# Reshaping a minibinder for an archaeal iron-molybdenum cofactor biosynthesis domain protein

Target sequence: MRFAIAVSGIKVSGPGEAGEILVYDMDESSKLLESYENPALTVLTARGIAMIKSVIDKGVEKLVISGIGDHAFEYAAGRIELLNGHGMSRDEVLAKILKGELEQVKVASHRVGHHHTHS

Starting binder, 73 residues: PPSPEERRDQRNAARLADVMLDYVRFSLGEDAERRLAAAIGEQARRSGATQRSIDDLIRRLFAGEVDWDSVFS

Predicted structure:
């Protein structure tokens, strides 16, 4: 079984914003299988959906992210399990994921929004 | 032969087209996907496809069916 982490540097990041996607084999070693540049960074629109599609196409079953928009969430639902890594580093995710300690993302996080601007 | 930059631009435009085709199939069904694929193909033959031209095309083709600013914001 494969899982992926969307990161910017060492920090878990969002589907449209992450710099890099890390793909792991979910076994006792959590072996890194691949890392690749987030395809969202190469398209001018549909950025979160582009990232989600890329991990689905690689056979990823669980994806760790920080935040997700309504339409990317809707696209992902039923196709890949979303896990909440908000506020975590990659290493914290690796420590928690095998223990089942990461919560599922059940709703899009945009609904919580404060006065912040994404571009 | 195309330059490295042109090859990159073509790959990125193809990536966007694939993403939009998959999303249209997901949200509007296979008939909508086929309509978009045909329109992209026709545009590519006439003038080449870019990310901007693909984005403009999907917004025109499905304007009354989807609020694309909401979808791709």
């Amino acid at each position: 079984m494969r899982f992926a982490i969307a990161v910017s540097g060492i920090k878990v990041s969002g589907p449209g914003e992450a710099g890099e996607i890390l793909v792991y084999d979910m076994d006792e070693s959590s072996k890194l299988l691949e890392s690749y540049e987030n395809p969202a960074l190469t398209v001018l629109t549909a950025r979160g959906i582009a990232m989600i599609k890329s991990v689905i196409d690689k056979g990823v079953e669980k994806l760790v992210i920080s935040g997700i928009g309504d339409h990317a969430f809707e696209y992902a639902a039923g196709r890949i399990e979303l896990l909440n890594g908000h506020g975590m580093s990659r290493d914290e995710v690796l420590a928690k994921i095998l223990k089942g300690e990461l919560e599922q993302v059940k709703v899009a996080s945009h609904r919580v929004g404060h006065h912040h601007t994404h571009s | 032969p195309p330059s490295p930059e042109e090859r990159r631009d073509q790959r990125n435009a193809a990536r966007l087209a694939d993403v939009m085709l998959d999303y249209v199939r997901f949200s509007l069904g296979e008939d909508a996907e086929r309509r978009l694929a045909a329109a992209i193909g026709e545009q590519a033959r006439r003038s080449g496809a870019t990310q901007r031209s693909i984005d403009d095309l999907i917004r025109r083709l499905f304007a009354g069916e989807v609020d694309w600013d909401s979808v791709f914001s």

The target was a dinitrogenase iron-molybdenum cofactor biosynthesis domain-containing protein from Archaea. The site ran from helical Pro39 and Thr42, through a loop spanning Val43 to Ala46, to helical Ile49, Ala50, Lys53, His71, Glu74 and Tyr75, with Arg79 in a further loop. The binder's first helix lay across this surface, its third met the target around Leu44, and its fourth reached Thr45, Ala46 and His71.

Nothing was measured in the lab: every structure and outcome here was a computed prediction.

## 1. Aspartate 18 to glutamate, glutamine 51 to threonine

The predicted effect of these replacements on binding was strongly detrimental. Binder Asp18 had only grazed target Lys53, whereas binder Gln51 had hydrogen-bonded to the target backbone at Thr42 and Leu44 while lying against Val43 and Leu44. The variant could not be placed reliably, and neither replacement was tested alone.

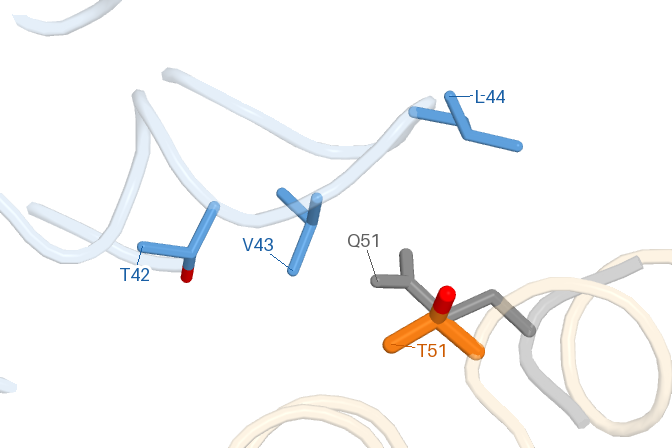
Glutamine 51 (old side chain, gray) to threonine (new, orange), with target Thr42, Val43 and Leu44 in blue. In every panel, a dashed line is a polar contact in that particular model; the text goes by what most predictions agree on, which may be fewer bonds.

## 2. Arginine 52 to asparagine, isoleucine 58 to threonine

Carrying this pair, the binder was greatly impaired in predicted binding, with no dependable docking. Binder Arg52 had merely brushed target Leu44, and binder Ile58 had made no lasting contact. The contacts offered little explanation; the binder's own fold may have suffered.

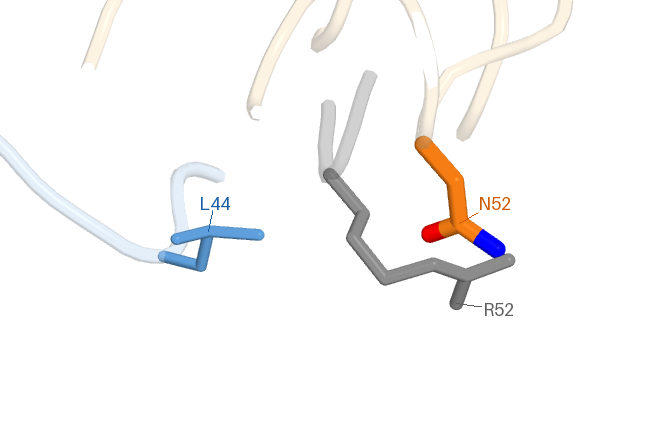
Arginine 52 to asparagine near target Leu44, with the variant superposed on the earlier pose.

## 3. Serine 27 to arginine, glycine 41 to alanine

This form was predicted to grip the target more tightly, and it became the current lead. Binder Arg27 gained only a glancing contact with target His71, while position 41 had no steady contact before or after. Both new residues generally favor helices more than the old ones, so either may have steadied the fold.

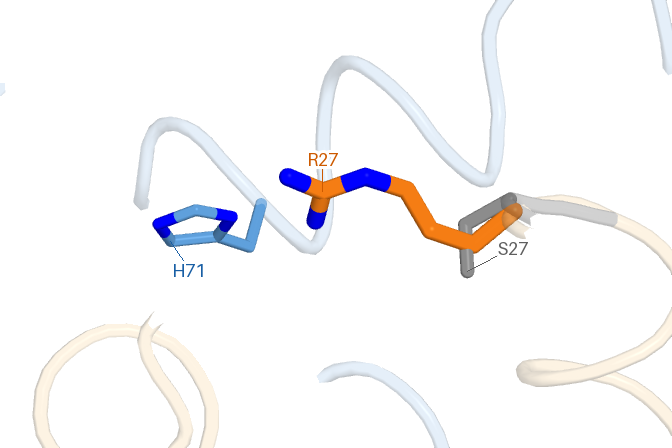
Serine 27 to arginine beside target His71.

## 4. Glutamine 51 to arginine, phenylalanine 72 to histidine

The computed effect of this pair was severely detrimental. It removed both the binder's Gln51 amide and its Phe72 ring, which had rested on target Thr45 and Ala46. No convincing complex emerged, so the two losses could not be separated.

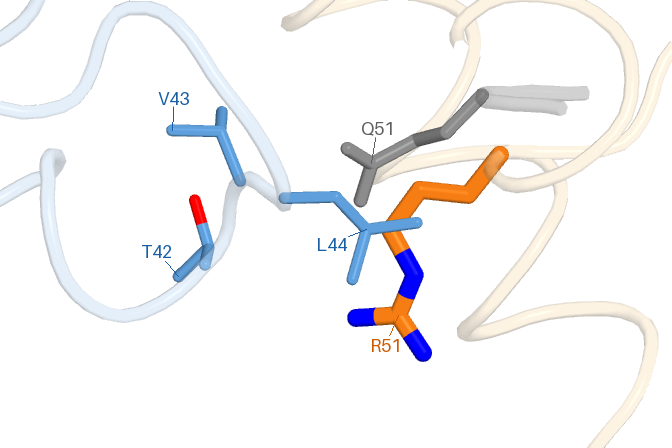
Glutamine 51 to arginine beside target Thr42, Val43 and Leu44.

## 5. Phenylalanine 72 to tyrosine

With tyrosine here, predicted binding was impaired relative to the current lead. The ring still met target Thr45, but the backbone hydrogen bond to that residue and the packing against target Ala46 disappeared. The hydroxyl may have shifted the fit, and a new hydrogen bond from binder Tyr23 to target His71 did not compensate.

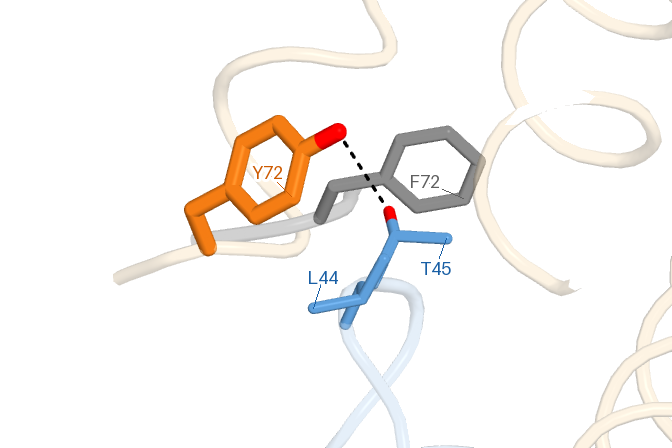
Phenylalanine 72 to tyrosine near target Leu44 and Thr45, with the old binder superposed on the new pose.

## 6. Arginine 15 to lysine

The lysine form was expected to hold the target less tightly. It kept the charge, the hydrogen bond to target Thr42 and the contact with Val43, but no longer reached Pro39. Arginine's longer, flat-tipped side chain probably covered this edge better.

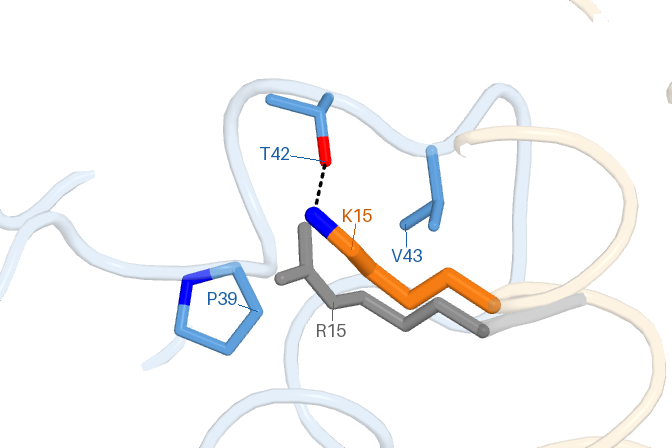
Arginine 15 to lysine beside target Pro39, Thr42 and Val43.

## 7. Phenylalanine 26 to tyrosine

The modelled effect on binding was unfavorable. The ring stayed against target Tyr75 and Arg79, but traded its packing against Glu74 for a hydrogen bond to that residue's backbone. The bond may not have repaid the cost of stripping water from the hydroxyl.

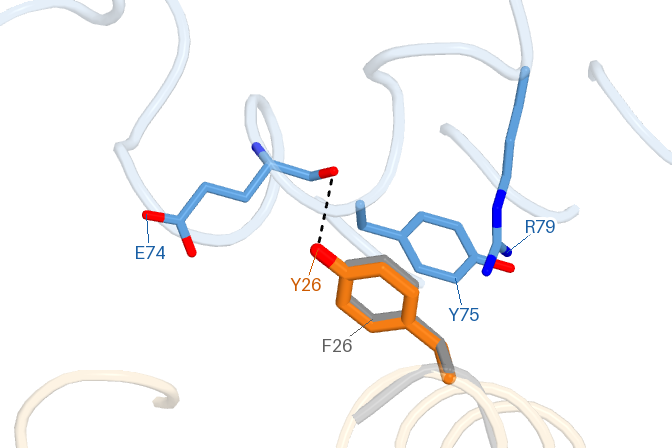
Phenylalanine 26 to tyrosine among target Glu74, Tyr75 and Arg79.

## 8. Arginine 15 to glutamate, glutamine 51 to isoleucine

Carrying both replacements, the binder fell far below the current lead in predicted binding and had no reliable placement. Both original residues had hydrogen-bonded to target Thr42. Neither new side chain could ordinarily donate a hydrogen bond, so either might have loosened this end.

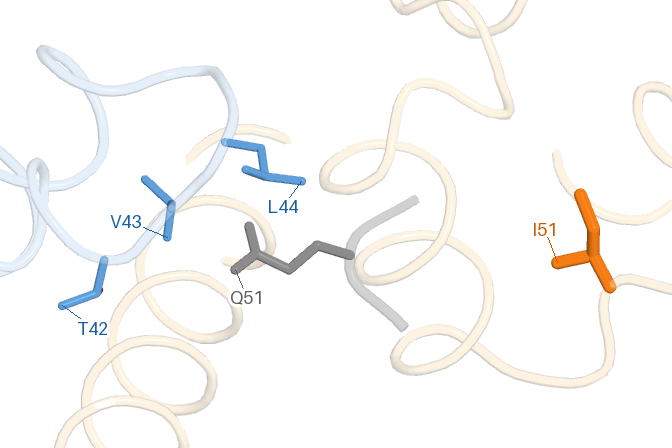
Glutamine 51 to isoleucine near target Thr42, Val43 and Leu44, with the variant overlaid on the earlier pose.

## 9. Tyrosine 23 to phenylalanine

The phenylalanine form had a weaker predicted grip. Both rings lay against target Ile49, and binder Arg27 even gained a salt bridge to target Glu74. The hydroxyl seemed to matter, although the contacts did not show why.

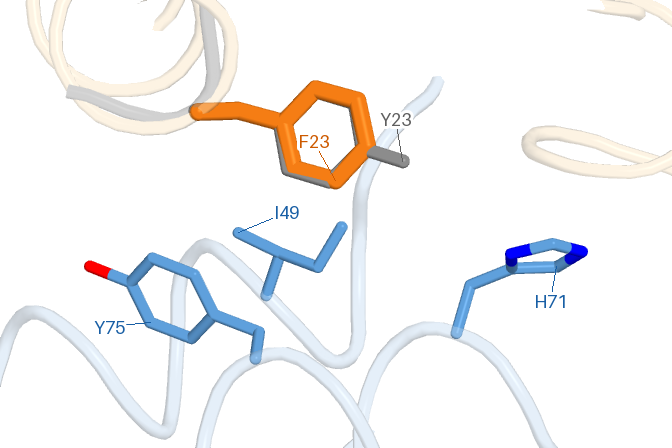
Tyrosine 23 to phenylalanine among target Ile49, His71 and Tyr75.

## 10. Arginine 27 to tyrosine

The effect on computed binding was detrimental. Arginine had skimmed target His71, and tyrosine touched His71 and Glu74 just as lightly. Losing a positive charge near the acidic Glu74 was one plausible cause.

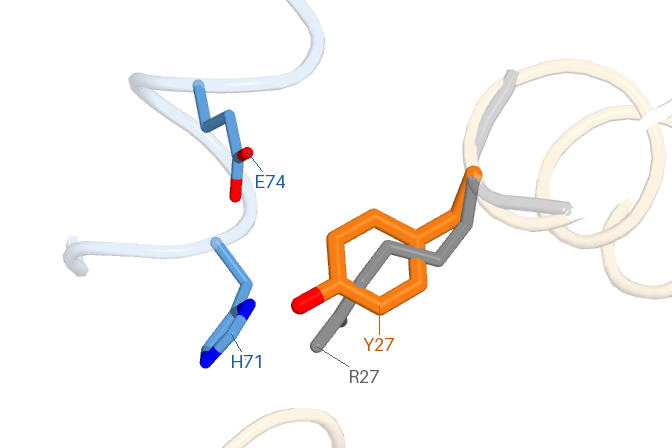
Arginine 27 to tyrosine beside target His71 and Glu74.

## 11. Tyrosine 23 to histidine

With histidine here, the binder was severely impaired in predicted binding. Tyrosine had covered target Ile49, whereas the variant found no clear position on the target. A smaller, more polar ring was probably a poor partner for that hydrophobic side chain.

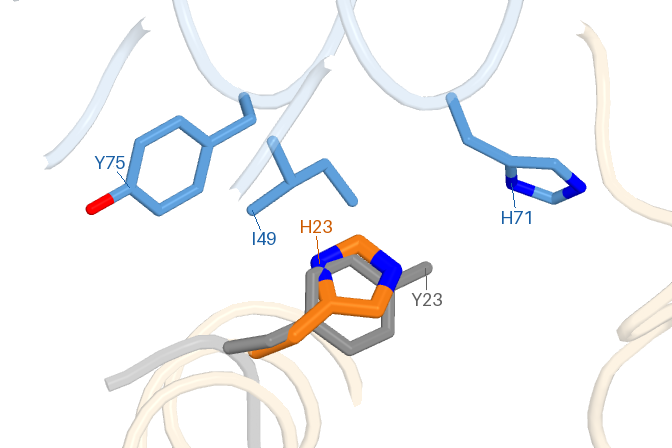
Tyrosine 23 to histidine among target Ile49, His71 and Tyr75.

## 12. Leucine 16 to methionine, aspartate 22 to phenylalanine

This form was predicted to grip far less tightly, and its placement was uncertain. Binder Leu16 had contacted target Val43 and Thr45. Binder Asp22 had lain against target Lys53, hydrogen-bonded to Tyr75 and formed a salt bridge with Arg79. Phenylalanine could not supply those polar bonds, though the methionine may also have contributed.

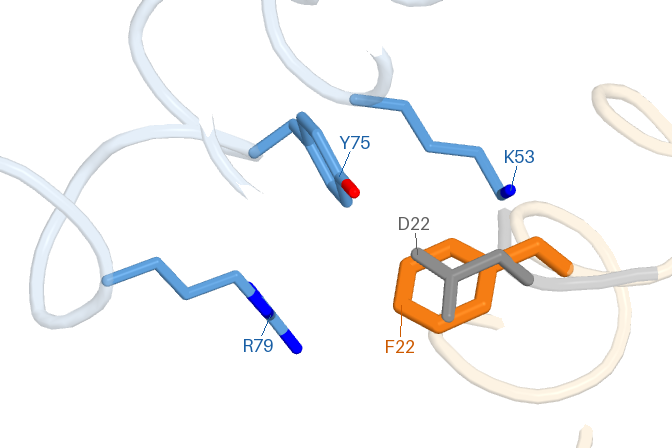
Aspartate 22 to phenylalanine among target Lys53, Tyr75 and Arg79.

## 13. Leucine 16 to proline, phenylalanine 26 to glutamine

The predicted effect was heavily detrimental, leaving no trustworthy complex. Proline could have distorted the binder's first helix beside target Val43 and Thr45, while glutamine removed the ring that had met target Glu74, Tyr75 and Arg79. Either might have sufficed.

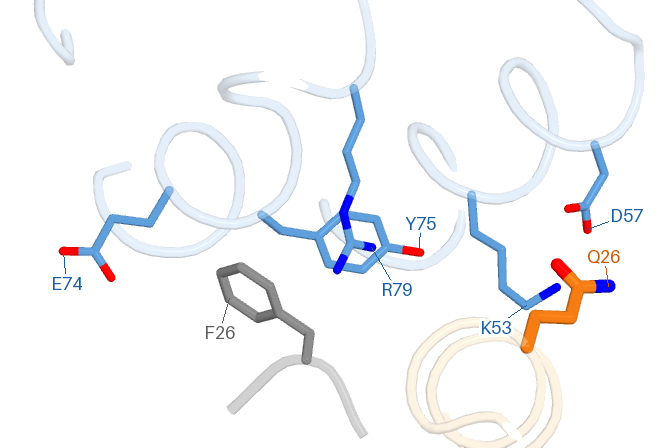
Phenylalanine 26 to glutamine near target Lys53, Asp57, Glu74, Tyr75 and Arg79, with the variant superposed on the earlier pose.

## 14. Glutamine 51 to leucine

Carrying this replacement alone, the binder was greatly impaired in modelled binding and could not be docked with confidence. Leucine offered similar bulk but no amide to bond with the target backbone at Thr42 and Leu44. This suggested that those bonds anchored the binder, consistent with the paired steps that put threonine, arginine or isoleucine here.

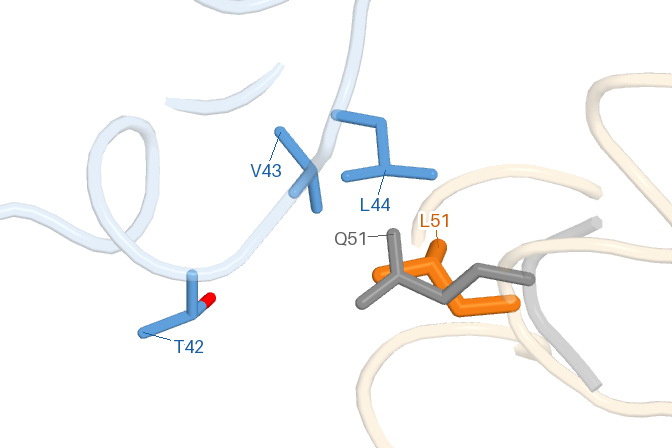
Glutamine 51 to leucine beside target Thr42, Val43 and Leu44.

## 15. Valine 19 to alanine

The alanine form was computed to hold the target much less tightly. Valine had spanned target Ile49, Ala50 and Lys53, but alanine reached only Ala50. Trimming the branched side chain probably left a gap in the middle of the interface.

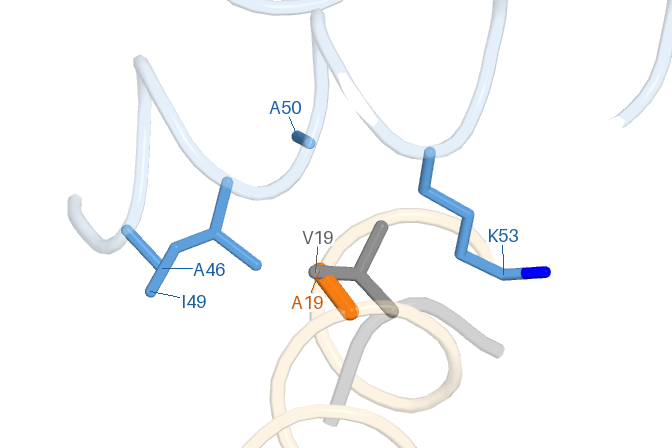
Valine 19 to alanine among target Ala46, Ile49, Ala50 and Lys53.

## 16. Phenylalanine 26 to aspartate, phenylalanine 72 to leucine

The combined effect on predicted binding was strongly unfavorable. Binder Asp26 formed a salt bridge with target Arg79 but gave up the ring's broad packing. Binder Leu72 kept the backbone hydrogen bond and packing at target Thr45 but lost Ala46. The new charge pair apparently could not offset the missing aromatic surface.

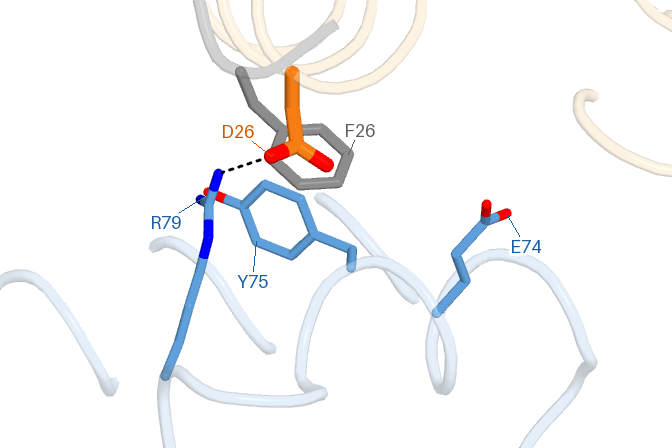
Phenylalanine 26 to aspartate among target Glu74, Tyr75 and Arg79.

## 17. Leucine 16 to phenylalanine

With phenylalanine here, the binder was improved in predicted binding and became the current lead. Its target partners remained Val43 and Thr45, so the larger ring presumably covered the same stretch of loop more fully.

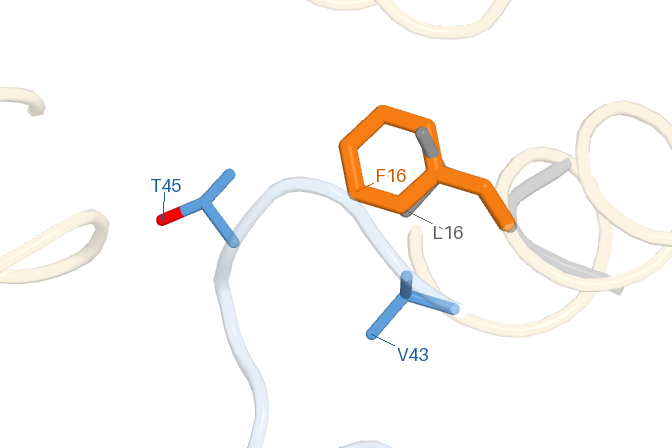
Leucine 16 to phenylalanine beside target Val43 and Thr45.

## 18. Arginine 27 to glutamine

The glutamine form was expected to grip less tightly than the current lead. A faint contact with target His71 gave way to an equally faint one with Glu74. As with tyrosine, the lost charge seemed a likelier cause than packing.

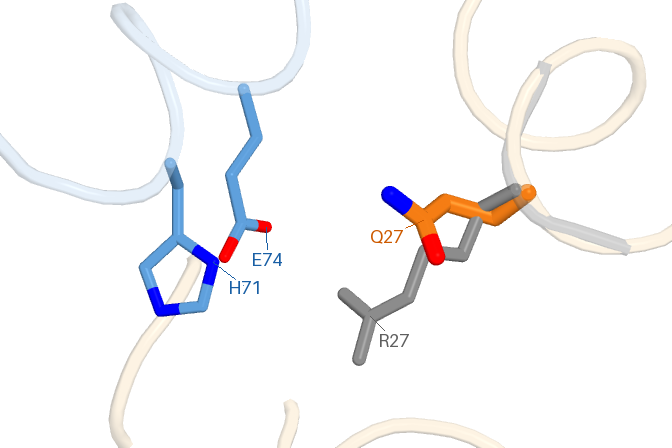
Arginine 27 to glutamine beside target His71 and Glu74.

## 19. Aspartate 55 to methionine

The predicted effect on binding was favorable, and the replacement was kept. Aspartate had rested against target Leu44, whereas methionine settled on Thr45. Elsewhere, binder Asn12 gained contact with target Thr42, while binder Arg15 and Phe72 lost their packing against target Val43 and Ala46, respectively. A flexible, nonpolar side chain probably suited this uncharged stretch better than a carboxylate.

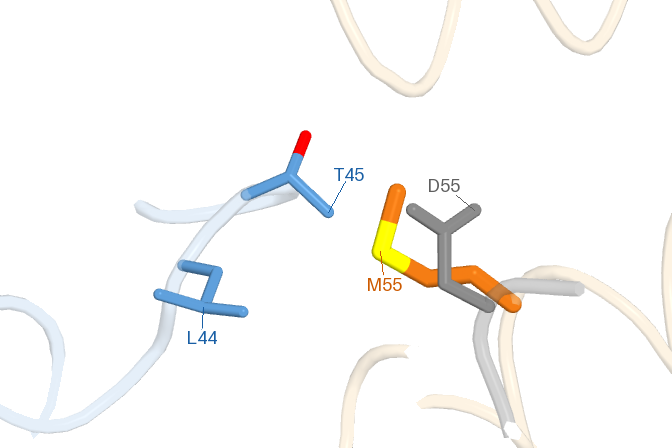
Aspartate 55 to methionine beside target Leu44 and Thr45.

## The final design and what the target wants

The best design carried serine 27 to arginine, glycine 41 to alanine, leucine 16 to phenylalanine and aspartate 55 to methionine. Its predicted binding was far better than at the start, and its interface was modelled with confidence.

Final sequence: PPSPEERRDQRNAARFADVMLDYVRFRLGEDAERRLAAAIAEQARRSGATQRSIMDLIRRLFAGEVDWDSVFS

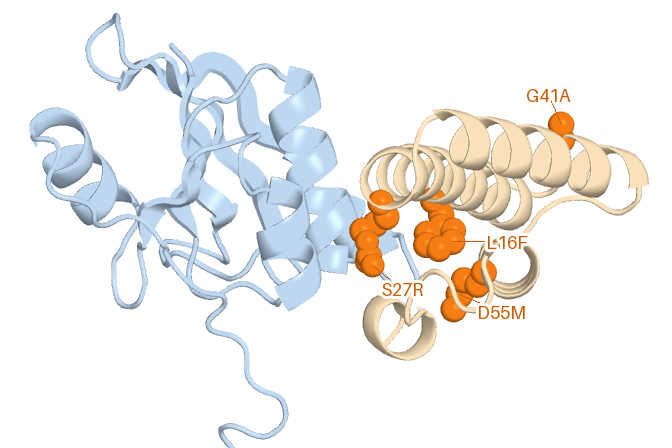
The final complex, with the target pale blue, the binder pale orange and side chains that differ from the start as orange spheres.

Around the target's Val43 loop, the predictions favored a binder with Gln51 bonding to the backbone, accompanied by nonpolar Phe16, Met55 and Phe72, and with Arg15 reaching target Pro39 and Thr42. Across the target helices, they favored binder Val19 and Tyr23 against target Ile49, and binder Phe26 against target Glu74, Tyr75 and Arg79. Binder Asp22 supplied polar bonds to target Tyr75 and Arg79, although it was never replaced alone. At the rim, position 27 did better with arginine than with tyrosine or glutamine.

Among single replacements, the predictions most strongly disfavored losing the binder's amide at 51, shrinking Val19 or putting histidine at 23. They also argued against adding a hydroxyl to Phe26 or Phe72, or removing the one on Tyr23. New hydrogen bonds and salt bridges did not help where existing packing was sacrificed, whereas more nonpolar surface against the target loop improved predicted binding.